# Shaping an antibody Fv against Salmonella GhoS

An isoleucine projects from a helix in the middle of this site, with leucines and a methionine beside it and acidic side chains around the edge. It belongs to GhoS, the endoribonuclease antitoxin of a type V toxin-antitoxin system in Salmonella enterica.

Target sequence: MVHKSIATYVVIFGYSRSLSEVLPMLKVVMSELNFSSVVADQYGIPRELNANTFAVTSTMAVNEIEDLIRIMCLDLPAFELELKIIPVDEYFYEVYR

Starting Fv: VH: EVQLQQSGPELVQPGASVKISCKTSGYDYPNYVVHWVKQSHGKSLEWIGGIVFGLGYASYKQSFKDKATLTVDKSSSTAYMELNSLTSEDSAVYYCATGGFGYWGQGTLVTVSA VL: DILLTQSPAILSVSPGERVSFSCRASQSVSNYLHWFQQRINGSPRLLIEYASSLQSGIPSRFSGSGSGTDFTLTINSVESEDIADYYCQQTRQLPVTFGSGTKLEIK

Predicted structure:
């Protein structure tokens, strides 16, 4: 933990019926935190992410990023927050298997 | 070095309000969460709420929504918590924390006298 | 709210002994369970993050294990400086909750 380096993370929200009801507001929240719906893959090609998926490039630790998301989302209506945060390289490995 | 410096102890009467400060230094992100935690004597730690420093957006544990108000002053890198309508149940040490609870202030003792 | 139950409330051990602290969650918190030390008159200090990740600057005699609902903090060989209260915390969901703590005493 001594070295903080810049990294790109992909944040995946758990799919549920309540998520689809709040997606427009979720997009606003994630935009306020400077998350993007597009991220470059390992070849530098921009890839549009699914509606429940966002990316951020930061030197913050994963738990600090989770803090931001959980605080900003606490008051969203009828929403059970389920999230997964993984490095971008891991995300594309899973996608392209 | 990350430091959170809190304001000093408060001795207040029931029904009054108090405003506790938490100045952050050495932690320089555009957005980060400052958490507030209550510790009553003989009791465990209780999360009050958190505020996103860059945006000023605050969320609260339900039981504290009518008790606590979180604000920030970006120019001084200081977060504030105001506790209103104080009773003896509010006597506690109050902490601020950031960095996902990795950095803590020194605590502020609030004593509500009869 | 997720309840964290710590047991026992007090541990009394001799220097050099191995000691284990238990934390049980009322529902799964996955690995979002963290351990704190609080010495008398001190602020909480993060020891273990995400069940088992030792924080920088924390002695290697501390370790954490578990997942889901049952978690353990272990001190391999207790030293006098370890006299403190120990708390578990979950951040799986808001509100953040803490256990009631276990006090470590040295005989």
């Amino acid at each position: 933990m001594v070295h903080k380096s810049i990294a790109t993370y992909v944040v995946i929200f758990g799919y549920s019926r309540s998520l689809s009801e709040v997606l427009p507001m979720l997009k606003v929240v994630m935009s306020e935190l400077n998350f993007s719906s597009v991220v470059a893959d390992q070849y530098g090609i921009p890839r549009e992410l699914n509606a429940n998926t966002f990316a951020v490039t930061s030197t913050m630790a994963v738990n600090e990023i989770e803090d931001l998301i959980r605080i900003m989302c606490l008051d969203l209506p009828a929403f059970e927050l389920e999230l997964k945060i993984i490095p971008v390289d891991e995300y594309f490995y899973e996608v392209y298997r | 070095e990350v430091q959170l410096q809190q304001s000093g102890p408060e001795l207040v009467q029931p029904g009054a309000s108090v405003k506790i400060s938490c100045k952050t230094s050495g932690y320089d992100y555009p957005n980060y969460v400052v958490h507030w935690v209550k510790q009553s004597h003989g009791k465990s730690l209780e999360w009050i709420g958190g505020i996103v420093f860059g945006l000023g957006y605050a969320s609260y544990k339900q039981s504290f929504k009518d008790k606590a108000t979180l604000t920030v002053d970006k120019s001084s890198s200081t977060a504030y918590m105001e506790l209103n309508s104080l009773t003896s149940e509010d006597s506690a040490v109050y902490y601020c924390a950031t960095g996902g609870f990795g950095y803590w202030g020194q605590g502020t003792l609030v004593t509500v006298s009869a | 709210d997720i309840l964290l139950t710590q047991s026992p409330a007090i541990l009394s051990v001799s220097p050099g002994e191995r000691v284990s602290f238990s934390c049980r969650a009322s529902q799964s918190v996955s690995n979002y369970l963290h351990w704190f030390q609080q010495r008398i008159n001190g602020s909480p200090r993060l020891l273990i993050e995400y069940a088992s990740s030792l924080q920088s600057g924390i002695p290697s005699r501390f370790s954490g294990s578990g997942s889901g609902t049952d978690f353990t903090l272990t001190i391999n060989s207790v030293e006098s400086e370890d006299i403190a209260d120990y708390y578990c915390q979950q951040t799986r969901q808001l509100p953040v909750t803490f256990g009631s703590g276990t006090k470590l005493e040295i005989k």

All structures here are modelled, and each effect on binding is judged from how a computer model scores the interface, with nothing measured. Numbering is sequential along each chain. Binder residues are marked VH or VL, and unmarked residues belong to GhoS.

The isoleucine is I71. In the starting complex, VH V33, W47, V52 and Y57 surround it along with VL L94, and between them they also cover target L68, M72 and L74. Polar contacts ring this patch: VH Y27 hydrogen-bonds to E64, VH H35 to D67, VH Y57 and S59 to D75, and VL Y32 and Y50 to E66, while VL R92 forms a salt bridge with E82.

Each step makes a few replacements in the parent, meaning the best design so far, and is compared with it.

## VH G50K/G100Q

This pair scores far below the parent. VH G50 in CDR-H2 only grazes I71, and VH G100 in CDR-H3 sits lightly against N63, E64 and D67. The variant has no reliable pose, so its contacts cannot be read. Burying a lysine beside I71 would plausibly be costly, but either replacement could be responsible.

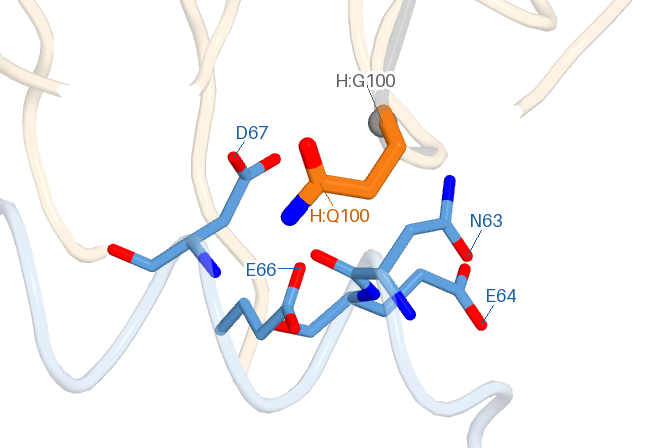
VH G100Q laid onto the parent's pose near target N63, E64, E66 and D67, with the old side chain gray, the new one orange and target residues blue. The close-ups each come from a single predicted structure, whose polar contacts are dashed; some don't hold up in repeat predictions, and the text doesn't count them.

## VH Y29L/S59W

The result falls far below the parent, and again the model cannot place the Fv with confidence. VH Y29 in CDR-H1 normally rests on T59 and M60. VH S59 in CDR-H2 touches L74 and hydrogen-bonds to D75 and the I71 backbone. Leucine offers a shorter reach and tryptophan may crowd the helix, though the two effects cannot be separated.

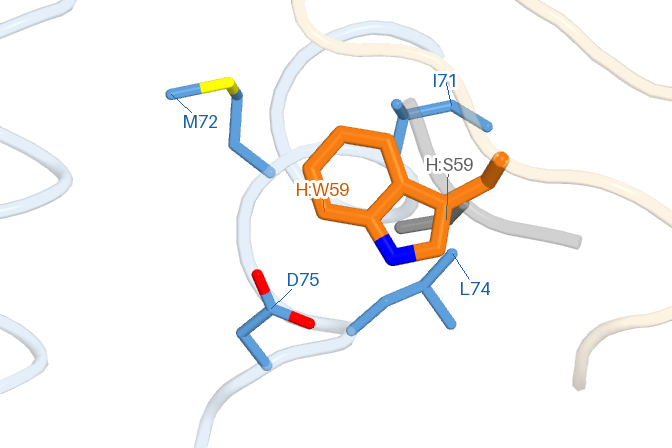
VH S59W beside target I71, M72, L74 and D75.

## VH G100I and VL Q55T

Together these score about level with the parent, which is retained. VH I100 packs against N63, E64 and D67, which glycine only brushed, while VL T55 gives up a faint contact with M1. VH Y29 leaves T59 and takes over the E64 hydrogen bond from VH Y27. VH H35 gains contact with I71, but VL E49 loses its bond to N63. There is evidently room for a side chain at VH 100, and the gains and losses may simply cancel.

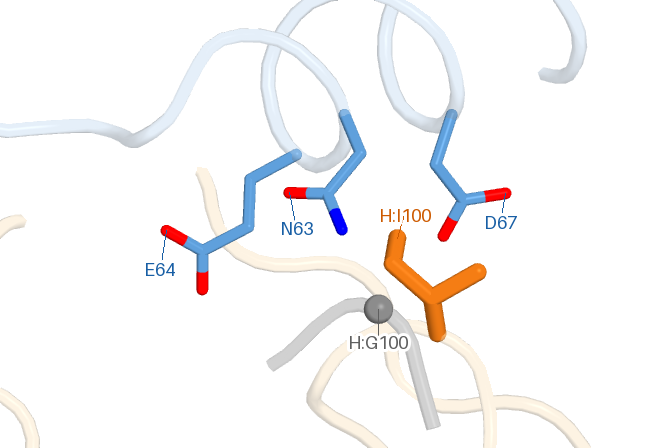
VH G100I with target N63, E64 and D67.

## VH Y27R/Y57W

The variant scores below the parent. VH R27 turns a hydrogen bond to E64 into a salt bridge. VH W57 keeps the contact with M72 but loses the tyrosine's packing on I71 and its hydrogen bond to D75. Small gains elsewhere, including a bond from VL R92 to the L81 backbone, do not rescue it. An exposed salt bridge may be worth little, or the larger ring may fit poorly.

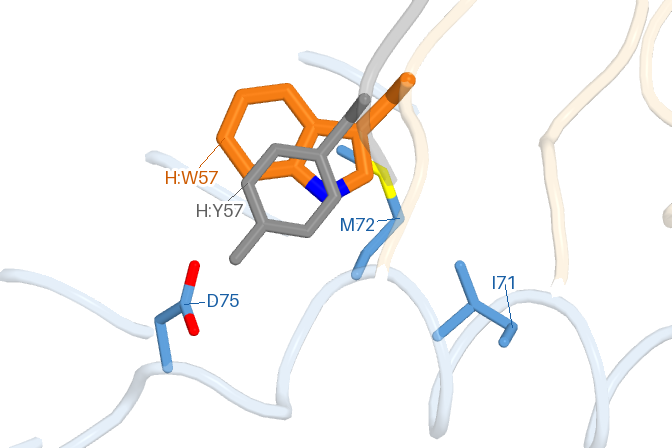
VH Y57W next to target I71, M72 and D75.

## VH Y57H/G100P

This combination scores above the parent and takes its place. VH H57 touches only M72, giving up the same I71 and D75 contacts that tryptophan did, so those losses alone are unlikely to explain the previous step. VH P100 packs on N63 and D67.

As with isoleucine at VH 100, VH H35 gains I71 and VH Y29 leaves T59 and replaces VH Y27 on E64. VL T91 loses its backbone bond to R70. Proline may fill the gap while stiffening the short CDR-H3, and a compact ring may suit VH 57, but the credit belongs to the pair.

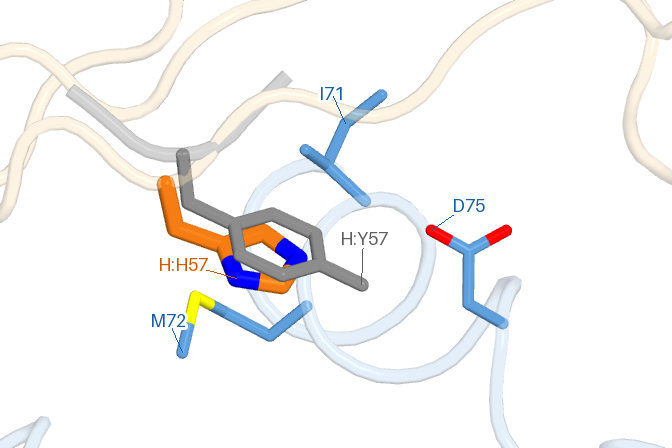
VH Y57H with target I71, M72 and D75.

## VH Y29H/H57Y

These replacements score far below the new parent and leave no dependable pose. In the parent, VH Y29 lies on M60 and bonds to E64, a span that histidine may be too short to cover. VH 57, which sits on M72, returns to a tyrosine that worked in the starting design, although it now has to coexist with VH P100. Neither change can be cleared.

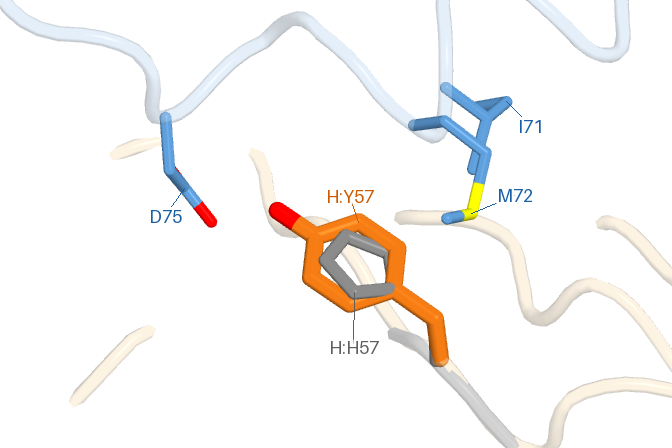
VH H57Y overlaid on the parent's pose, with target I71, M72 and D75.

## VH H57Y/P100G and VL R92K

The design comes in below the parent. Its VH is back to the starting sequence, and the old contacts return: VH Y57 reaches I71 and D75, VH G100 barely meets the helix, and VH H35 lets go of I71. VL K92 in CDR-L3 keeps the backbone bond to R70, eases the close approach of positive charges there and pairs with E82. That looks favorable, so undoing the histidine and proline is the likelier cause of the drop.

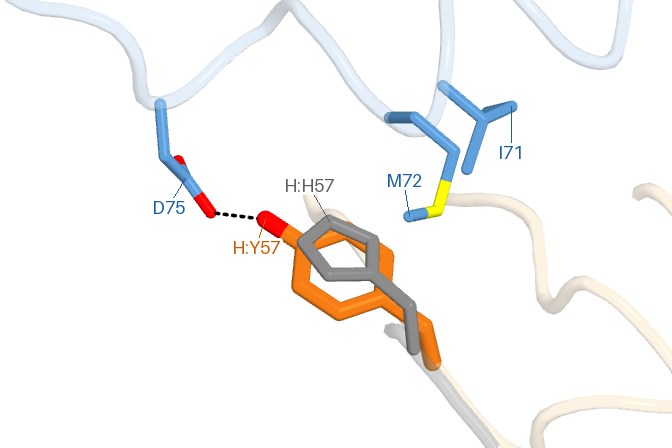
VH H57Y near target I71, M72 and D75.

## VH G26E and VL R92K

Here the score is essentially unchanged, and the parent stays. VH 26 has no stable target contact as glycine or glutamate, although nearby VH Y27 and Y29 both gain contact with E64. VL K92 again holds R70 through its backbone and forms a salt bridge with E82. Lysine and arginine appear roughly interchangeable here, which supports blaming the VH reversions in the previous step.

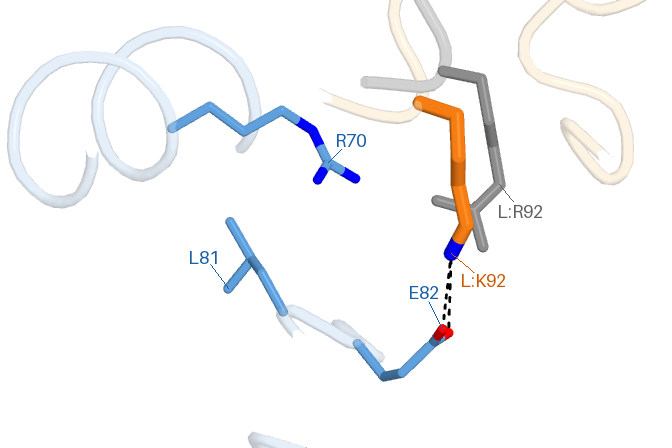
VL R92K among target R70, L81 and E82.

## VH S59D/Y103F and VL Q93R

This set scores below the parent. VH D59 still touches L74, but it loses serine's packing and backbone hydrogen bond at I71 and puts a negative charge near D75. VH 103 stays away from the target, and VL R93 gains a salt bridge to E80. Repulsion between the aspartates is the most plausible culprit, though it is not tested alone.

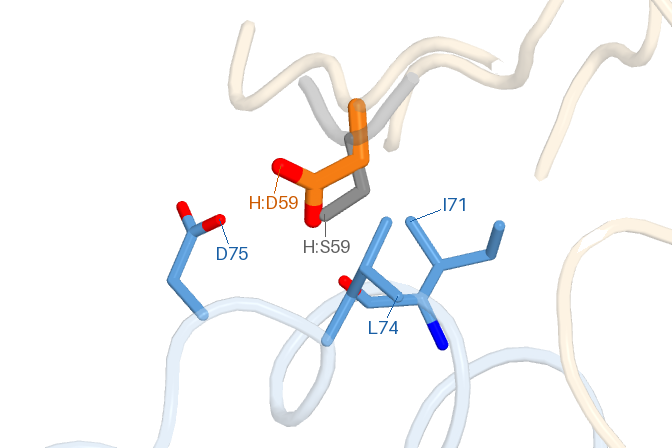
VH S59D beside target I71, L74 and D75.

## VH H57Y/P100G and VL S53T

The outcome is a score below the parent's. VL 53 makes no steady contact as serine or threonine. VH Y57 recovers I71 and D75, while VH G100 trades proline's packing for a backbone hydrogen bond to D67, and the E64 bond passes back to VH Y27. The same double reversion has now lost ground with different VL partners, which strengthens the case for VH H57 and P100 as a pair.

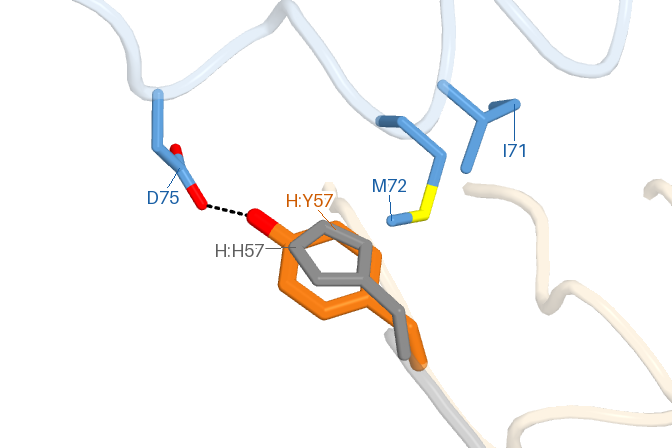
VH H57Y alongside target I71, M72 and D75.

## VH Y29F/V33Y/A58N

All three together score far below the parent, with no trustworthy pose. VH F29 lacks the hydroxyl that tyrosine offers to E64. VH V33 nestles against D67, L68 and I71, where a tyrosine would probably struggle to fit, and VH A58 only skims D75. Crowding at VH 33 is a reasonable guess, but no more than that.

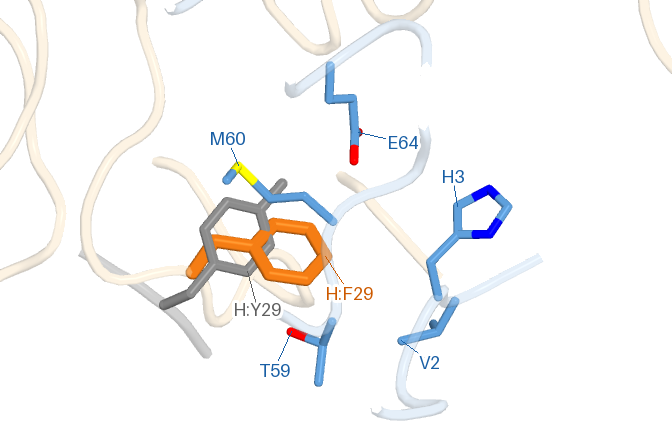
VH Y29F with target V2, H3, T59, M60 and E64.

## VH G50K/P100I and VL L94P

This variant also lands far below the parent and cannot be posed confidently. Isoleucine at VH 100 was tolerated earlier, so suspicion falls on the other replacements. VH K50 again brings charge next to I71. Proline at VL 94 removes a leucine that covers R70, I71 and L74, and may also reshape CDR-L3.

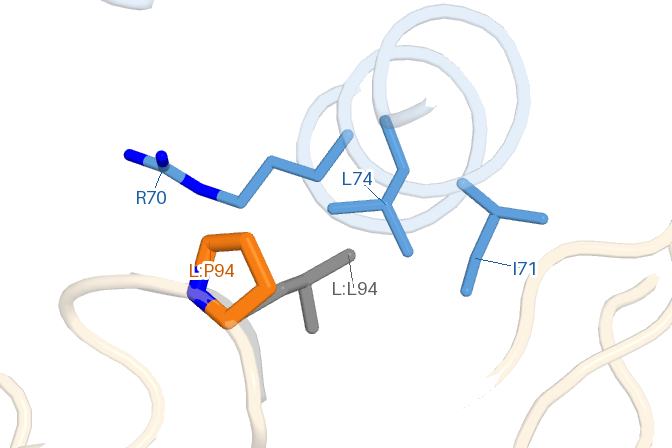
VL L94P laid onto the parent's pose at target R70, I71 and L74.

## VH S59R and VL S30R/V96A

The score rises above the parent's, and all three replacements are carried forward. VH R59 keeps serine's packing on I71 and L74, moves the backbone hydrogen bond from I71 to M72, and adds a salt bridge to D75. Arginine suits this spot chemically, since its aliphatic stem can lie on the hydrophobic patch while its tip reaches the acid.

VL R30 in CDR-L1 forms a salt bridge with E82, where serine made no steady contact. VL 96 stays off the target, and VH L55 loses its packing on M72. The new charge pairs probably drive the gain, with their shares unresolved.

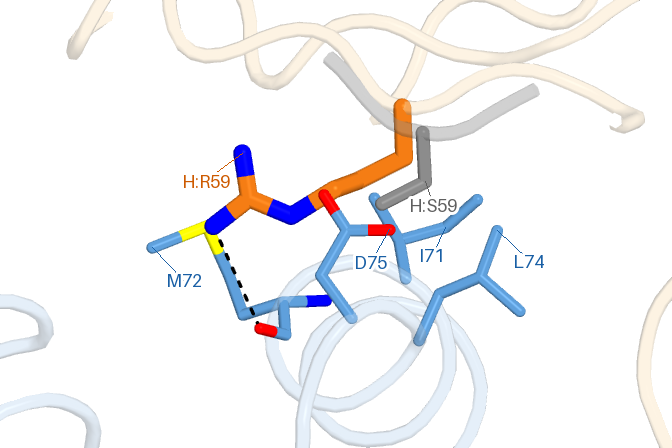
VH S59R against target I71, M72, L74 and D75.

## VH G50Y and VL Y50H

This pair scores far below the parent. VH Y50 does pack on I71, but the whole pose shifts: VH V33 leaves D67, VH H35 leaves I71 and VH Y29 loses E64, while CDR-H1 picks up other contacts at L33, T59 and M60. VL H50 also drops the tyrosine's contact with N63. The added ring at VH 50 seems to act as a wedge. If so, bulk alone could explain the trouble with lysine there too.

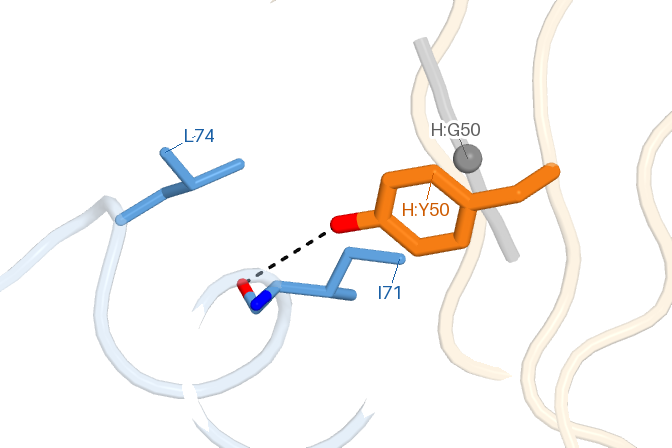
VH G50Y near target I71 and L74.

## VH Y29D/L55M and VL R30N

These score on a par with the parent, which is kept. VH D29 stays on M60 and hydrogen-bonds to S58 instead of E64, while VH Y27 packs on E64. VH M55 settles against E32 and L33, which leucine barely reached. VL N30 gives up the salt bridge to E82.

So neither VH Y29 nor VL R30 is indispensable, although the new contacts may be compensating. The earlier failures involving VH 29 cannot be put down simply to shorter reach or a lost E64 bond.

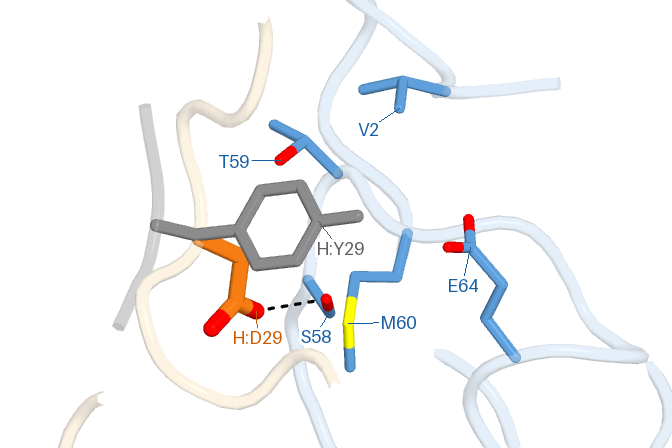
VH Y29D with target V2, S58, T59, M60 and E64.

## VH H57Y/R59S

The double reversion scores far below the parent and has no convincing pose. It removes VH H57, which in this parent packs on M72 and hydrogen-bonds to E32, along with the VH R59 salt bridge to D75. The severity is not fully explained by contacts, since the starting design carries both Y57 and S59 in VH. Both variants that combine VH Y57 with P100 lose their pose, which hints at a mismatch, but each has another change.

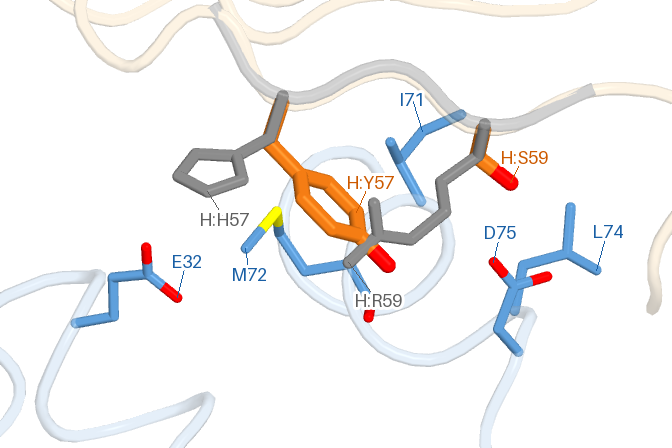
VH R59S and H57Y overlaid on the parent's pose, with target E32, I71, M72, L74 and D75.

## What GhoS asks of a binder

The best design carries VH Y57H/S59R/G100P and VL S30R/V96A. It scores far above the starting Fv, and its predicted interface is confident.

Final Fv: VH: EVQLQQSGPELVQPGASVKISCKTSGYDYPNYVVHWVKQSHGKSLEWIGGIVFGLGHARYKQSFKDKATLTVDKSSSTAYMELNSLTSEDSAVYYCATGPFGYWGQGTLVTVSA VL: DILLTQSPAILSVSPGERVSFSCRASQSVRNYLHWFQQRINGSPRLLIEYASSLQSGIPSRFSGSGSGTDFTLTINSVESEDIADYYCQQTRQLPATFGSGTKLEIK

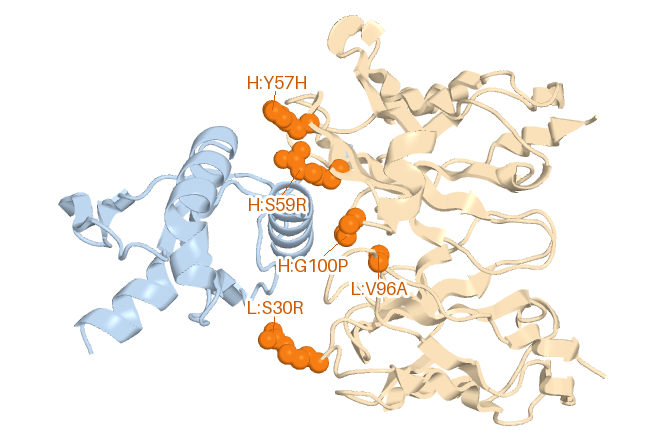
The whole final complex, with GhoS pale blue, the Fv pale orange and side chains that differ from the start as orange spheres.

The predictions favor a snug, largely hydrophobic cradle for target L68, I71, M72 and L74, built from VH V33, W47 and V52 and VL L94, with glycine at VH 50 leaving room. They also favor the pairing of a compact histidine at VH 57, against M72, with proline at VH 100, against N63 and D67.

Around the rim, the modelled interface prefers hydrogen-bond donors and positive charge facing the acids: VH R59 at D75, VH H35 at D67, VL Y32 at E66, and arginine or lysine at VL 92 near E82. VH 29 and VL 30 appear more negotiable.

The things to avoid, all inferred from combined replacements, are bulk at VH 33 or 50, tryptophan at VH 57 or 59, an acid facing D75, and proline in place of VL L94. Extra salt bridges to E64 or E80 come only in designs that score below their parents, so in these predictions an added charge pair is not enough unless the rest of the interface still fits.